A minibinder for a recombinase catalytic domain, one substitution at a time

A tryptophan sits on a helix in the middle of this binding site, with hydrophobic residues around it and acidic ones nearby. It belongs to our target, the resolvase/invertase-type recombinase catalytic domain-containing protein from Romboutsia, possibly just one domain of the full protein. The binder has 90 residues. Every structure and binding effect here comes from computation rather than measurement.

Target sequence: MSHPIDNYINYKNENVAIYTKKEFENQNIYEHMVGKVSWMHIELEDFGVNIIEFIDSHEEGSYKEINRLIKSVNQGEIQAVLVWDFNEIPLELRISLVEECSKRNVYIDGFLTSLEIKDNN

Starting binder: SREKRRYIRRYIVSKLYELEKASYEEGREIVRDLLDFLRERGFTEEDIRRGFGLEEYVGEDLSDDELIDLILRNLNNIPVEYVRDLVEKV

In silico complex, binder last:
């Protein structure tokens, strides 16, 4: 059984967005066992896609990159979205992102919030 | 399969992310759950030790408590690719 993202990003040159927000200023999001960005890259590496990073700074109230992502989805530039954790996104912006993805038929998933997938053959 | 590897990878990474925020005692329980998860899926003790950067302990007679403590002490020094390589054996 194929994962839904496999149905949306099987094409060379598809643009896939990854999103996270830093939790503190010097957080290492690329290296060691909790490198959020690296783990999202690993998940997408088999598809041959163009990964576009949207990373917000740790600063409270700073959401420039999630707003840029929503705009990119609205403009048809993004074919799938992987966020690290939907809880990093304020509810109003989370709703806007999900609604825009639904409108544009853009697959969206959360790395930490989608761990209910069954382990099957 | 890709789906099975994704599930296992996300489970492992989720638990490691919880460990970053846990007290030592909470962390021991999280690692115990992670070891149970891996063993249920057929990962050998050798695979597990290599995946967590403990190759020098392969073949050693370790209790689970000793193994858990070693994992916790080594956690921040383990490159991402070690867990990726462990999961790719699935």
């Amino acid at each position: 059984m194929s994962h839904p993202i496999d149905n949306y990003i099987n094409y060379k040159n598809e643009n896939v967005a990854i999103y996270t927000k830093k939790e503190f200023e010097n957080q290492n999001i690329y290296e060691h066992m909790v490198g959020k960005v690296s783990w999202m890259h690993i998940e997408l590496e088999d598809f041959g896609v163009n990964i576009i990073e949207f990373i917000d700074s740790h600063e409270e109230g700073s959401y420039k990159e999630i707003n840029r992502l929503i705009k990119s989805v609205n403009q048809g530039e993004i074919q799938a979205v992987l966020v690290w954790d939907f809880n990093e996104i304020p509810l109003e912006l989370r709703i806007s992102l999900v609604e825009e993805c639904s409108k544009r038929n853009v697959y969206i998933d959360g790395f930490l919030t989608s761990l209910e997938i069954k382990d099957n053959n | 399969s890709r789906e099975k590897r994704r599930y296992i990878r996300r489970y492992i990474v989720s638990k490691l992310y919880e460990l970053e925020k846990a007290s030592y005692e909470e962390g021991r329980e999280i690692v115990r759950d992670l070891l149970d998860f891996l063993r249920e899926r057929g990962f050998t003790e050798e695979d597990i030790r290599r995946g967590f950067g403990l190759e020098e302990y392969v073949g050693e007679d370790l209790s689970d408590d000793e193994l858990i403590d070693l994992i916790l002490r080594n956690l921040n020094n383990i490159p991402v690719e070690y867990v990726r390589d462990l999961v790719e054996k699935v």

The tryptophan is W39. The binder lays its first helix across it, while a loop and the fifth helix meet the target around M33, W39 and I42. Each variant changes one binder residue and is compared with the parent, the best design so far.

We begin with K21->R, which leaves predicted binding essentially unchanged. Lysine at this first-helix position forms a salt bridge with the target's E23, and arginine forms the same bridge. Either positive side chain seems to serve, and the parent keeps its lysine.

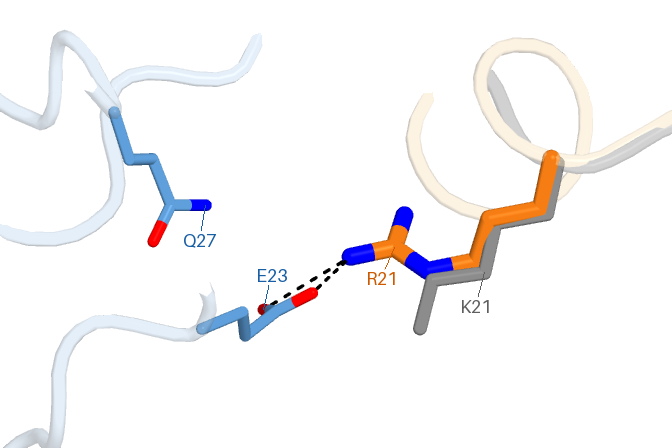
K21->R beside target E23 and Q27, with the old side chain in gray, the new one in orange and target residues in blue. Dashes in these pictures mark polar contacts in a single prediction; the text counts only contacts that most of the models share.

R9->K is predicted to destabilize the complex severely. In the parent, this first-helix arginine lies against the target's W39 and I42; with lysine, the binder has no reliable modelled placement. The charge is the same, so the difference may lie in arginine's reach and its flat guanidinium group, which suits an aromatic neighbor.

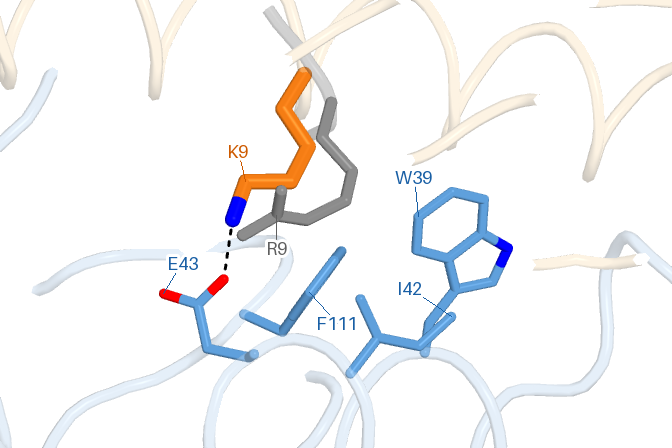
R9->K with target W39, I42, E43 and F111.

With R6->L, the modelled interaction gets weaker. R6, a turn earlier on the helix, hydrogen bonds to the target's H3 and forms salt bridges with its D6 and E43. Leucine can do neither and rests against target I5 instead. That greasy contact, plus a new one between binder Y17 and target K36, apparently cannot replace the polar network.

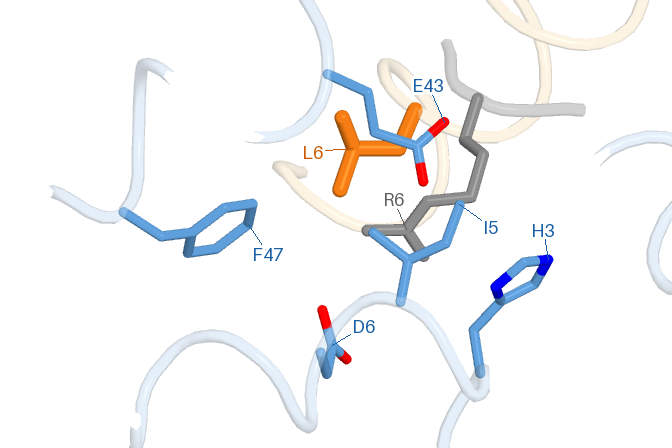
R6->L among target H3, I5, D6, E43 and F47.

Next comes R10->H, computed to be highly unfavorable. From the first helix, R10 pairs with the target's E43 and D109, hydrogen bonds to the backbone of G110, and leans on F111 and L115. Histidine is shorter and mostly neutral, so it probably cannot do these jobs together. The variant's position on the target becomes uncertain, and R10 stays.

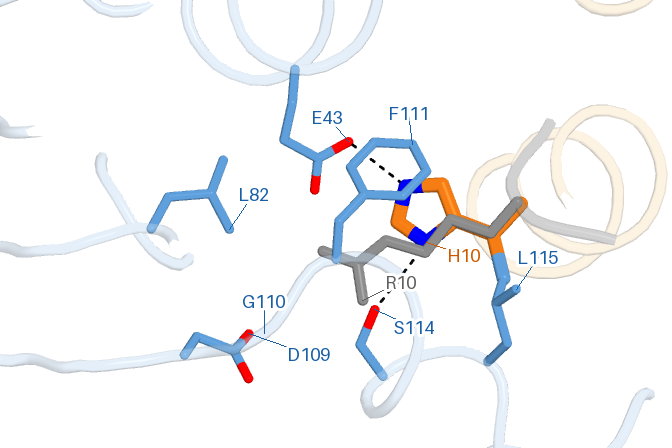
R10->H facing target E43, D109, G110, F111 and L115.

P79->R greatly improves predicted binding. The proline, in the loop before the binder's fifth helix, only grazes the target's M33, and the arginine only grazes E31. Such slight contacts do not explain the gain, though attraction to the glutamate or a freer backbone might contribute. This variant becomes the parent.

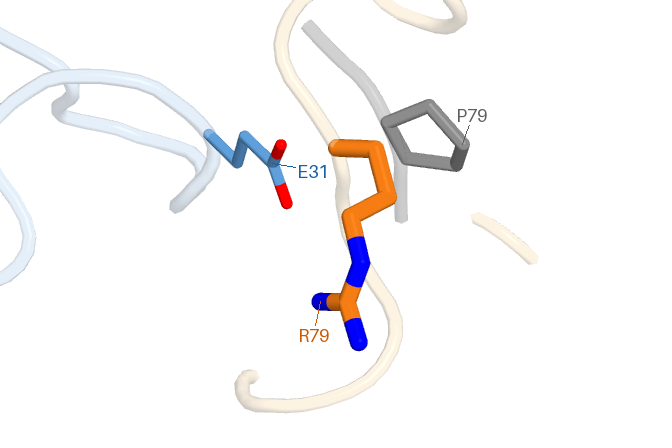
P79->R near target E31.

In the same loop, L75->Y makes the modelled interaction weaker. Both leucine and tyrosine sit against the target's M33, and the variant even adds a hydrogen bond from binder R10 to target S114 and a contact from binder Y17 to target K36. The contacts give no clear cause, though the larger ring may fit less comfortably. Leucine is retained.

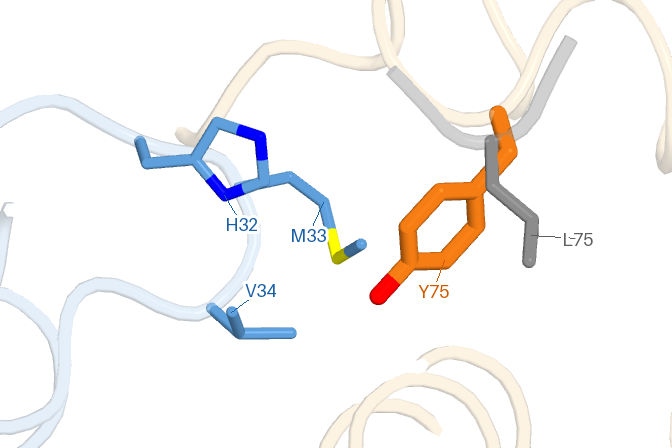
L75->Y alongside target H32, M33 and V34.

E3->Y has no appreciable effect on predicted binding. The glutamate, near the start of the first helix, lies close to the like-charged D6 of the target. Tyrosine removes that pairing and touches target I5, while binder R6 gains a salt bridge to target D109 and binder E88 approaches the acidic target E45. These shifts may be minor or may cancel, and the parent stands.

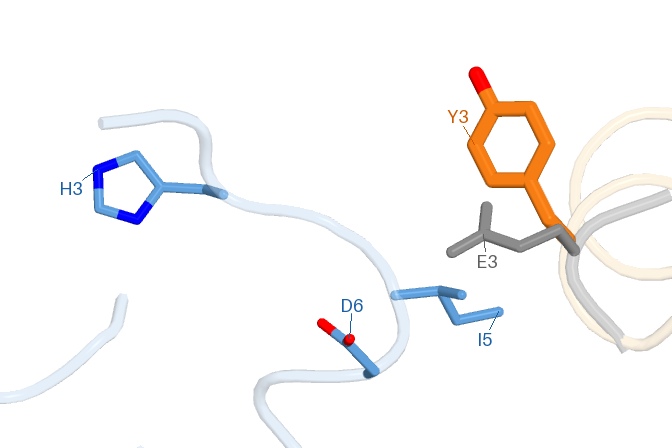
E3->Y with target H3, I5 and D6.

For V13->Q, predicted binding is sharply reduced. This first-helix valine nestles among the target's W39, W84 and F111, whereas the glutamine variant yields no dependable pose. A longer, polar side chain is probably a poor guest among aromatic rings, where its amide would give up water and find few hydrogen bond partners.

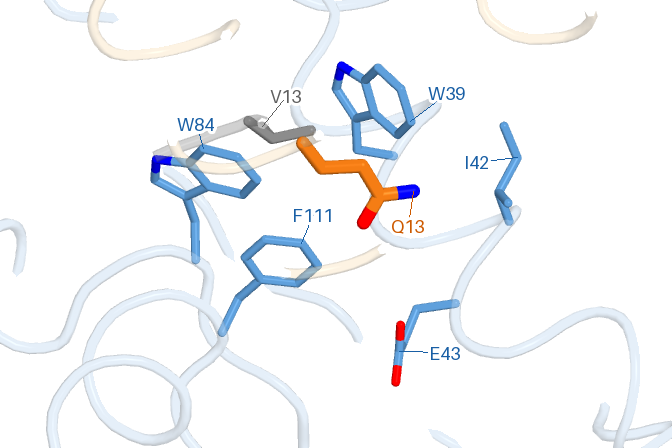
V13->Q amid target W39, W84 and F111.

R79->Y is predicted to stabilize the complex substantially. Where arginine merely brushes the target's E31, tyrosine lies firmly against it. Its neighbors engage too: the backbone of binder L75 hydrogen bonds to target H32, binder V80 makes a backbone-to-backbone hydrogen bond with E31, and binder E20 touches target V34. The ring plausibly helps seat the two loops together, which appears to matter more than opposite charge. Y79 is carried forward in the new parent.

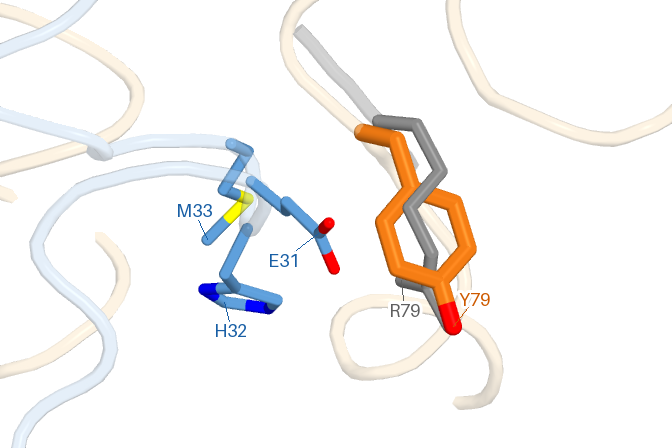
R79->Y next to target E31, H32 and M33.

The modelled interaction gets much weaker with Y79->V. Valine gives up the contact with target E31 and only skims M33. Binder L75 loses its hydrogen bond to target H32, and binder E20 loses touch with target M33 and V34. Like the original proline, valine may be too short to reach E31, so tyrosine stays.

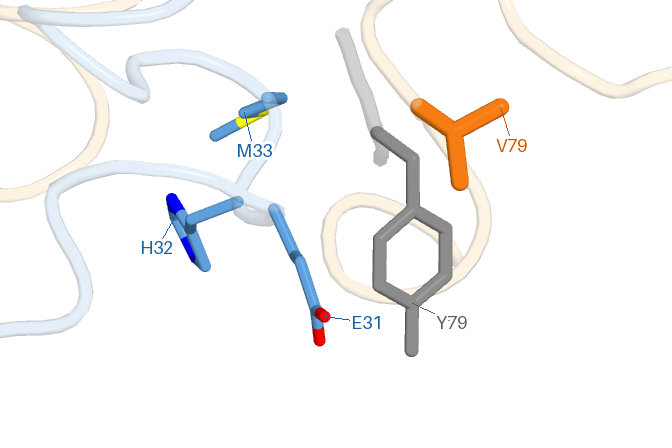
Y79->V with target E31, H32 and M33.

E20->R is computed to be strongly unfavorable. In the parent, this first-helix glutamate hydrogen bonds to the target's H32 and lies along M33 and V34. Arginine keeps the V34 contact but bridges to target E23 instead. Binder Y79 and V80 shift onto H32, losing the ring contact and backbone bond with E31, and L75's hydrogen bond also goes. The new salt bridge seems to cost the fit between the loops.

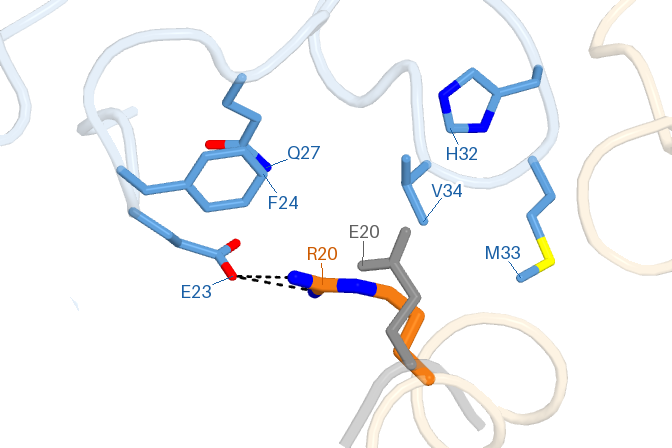
E20->R surrounded by target E23, H32, M33 and V34.

After Y11->H, predicted binding is about the same. Although position 11 is on the first helix, neither side chain keeps a consistent contact with the target, which likely explains the indifference. The substitution is not adopted.

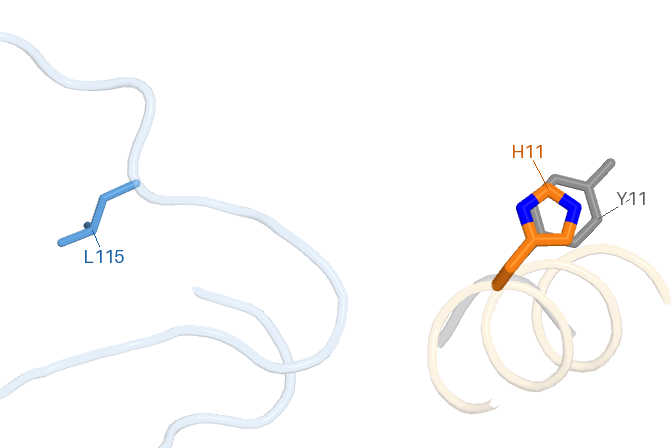
Y11->H and target L115.

R9->Y reduces predicted binding by a wide margin. The parent's arginine now touches target F111 as well as W39 and I42, and tyrosine keeps only W39 and I42. The start of the helix also loosens, with binder E3 losing its contacts to target S2 and H3, and binder R6 no longer resting on H3. Taken with the lysine variant, this suggests that neither charge nor a flat group is enough alone, and arginine supplies both.

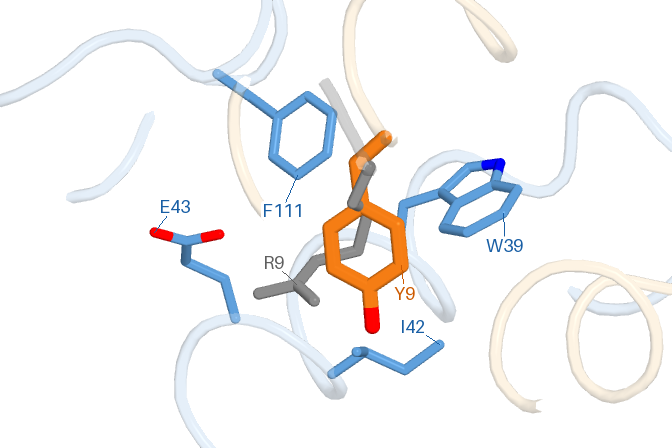
R9->Y against target W39, I42, E43 and F111.

At the tip of that helix, R2->Y is predicted to destabilize the complex. Both residues touch the target's F47, and tyrosine adds a hydrogen bond to the backbone of target E43. However, binder R6 swaps its salt bridge with target D6 for one with D109, binder E3 leaves target S2, and binder E20 leaves target V34. Those losses, or the removal of a positive charge near an acidic surface, may outweigh the new bond.

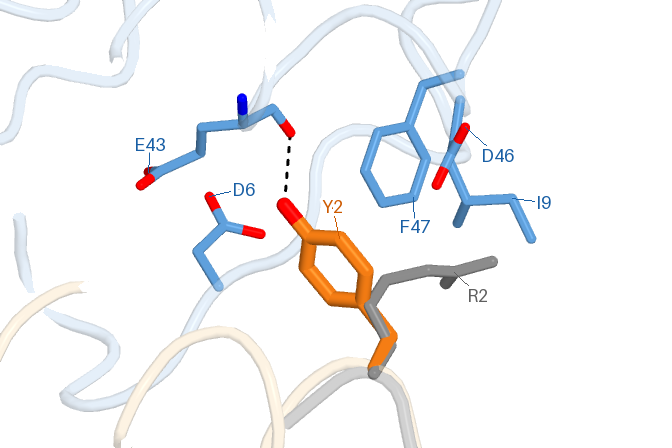
R2->Y near target D6, E43, D46 and F47.

V80->Q is computed to be unfavorable. The valine, at the start of the fifth helix, fits against the target's E31, S38 and W39 and shares a backbone hydrogen bond with E31. Glutamine keeps W39 and hydrogen bonds to target S38 and the H32 backbone, but the bond to E31 disappears. So do binder L75's contacts with target H32 and M33, and binder I78's backbone bond with M33. The longer side chain seems to disturb the loop pairing, and valine remains.

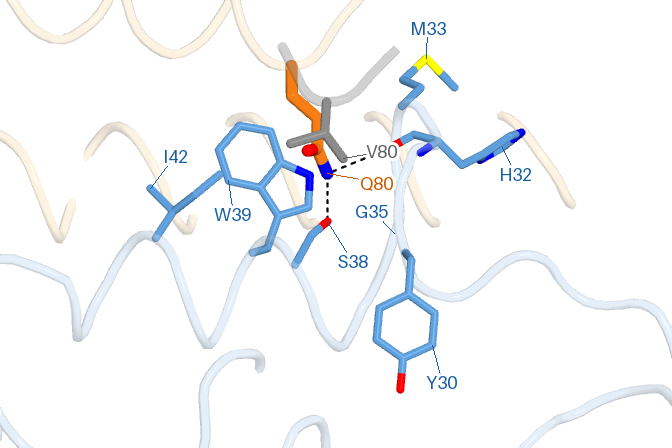
V80->Q with target H32, M33, S38 and W39.

E3->H leaves the modelled interaction about as strong as before. The glutamate touches target S2 and hydrogen bonds to the backbone of target H3, but remains near the negative D6. The new histidine simply rests against the target's H3, while binder R2 gains a contact with target I5 and binder R6 trades target D6 for D109. As with tyrosine, the position appears tolerant, and the parent is kept.

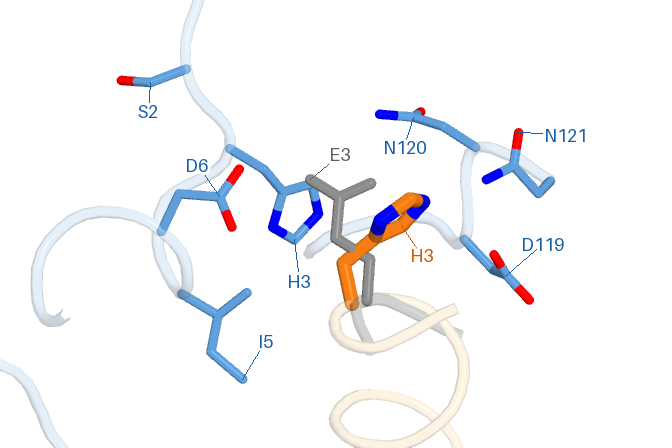
E3->H beside target S2, H3, I5 and D6.

The best design overall is the starting binder with P79->Y, reached by way of arginine. Its predicted binding is much improved over the start, and its interface is modelled with confidence.

Final binder: SREKRRYIRRYIVSKLYELEKASYEEGREIVRDLLDFLRERGFTEEDIRRGFGLEEYVGEDLSDDELIDLILRNLNNIYVEYVRDLVEKV

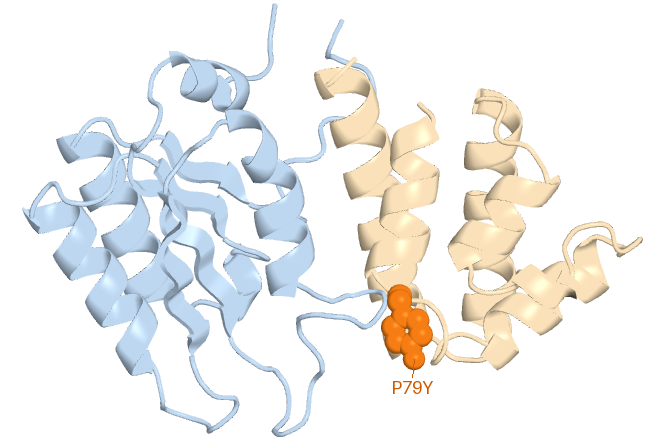
The final complex, with the target in pale blue, the binder in pale orange and the substituted side chain, Y79, as orange spheres.

For this target, the predictions favor a first helix with arginines at binder positions 2, 6, 9 and 10. R6 and R10 meet the target's acidic D6, E43 and D109, while R2 covers F47 and R9 covers W39, I42 and F111. A small hydrophobic residue at binder position 13 suits the target's aromatic cluster, and glutamate at 20 suits its H32. Positions 3 and 11 tolerate the changes tried, and 21 accepts lysine or arginine.

Opposite the target loop from E31 to V34, the predictions favor tyrosine at binder position 79, with leucine at 75 and valine at 80, an arrangement that preserves the backbone hydrogen bonds between the chains. They argue against short side chains at 79, extra bulk at 75, glutamine at 13 or 80, and charge reversal at 20. They also warn against trading away the interface arginines, even for lysine at position 9.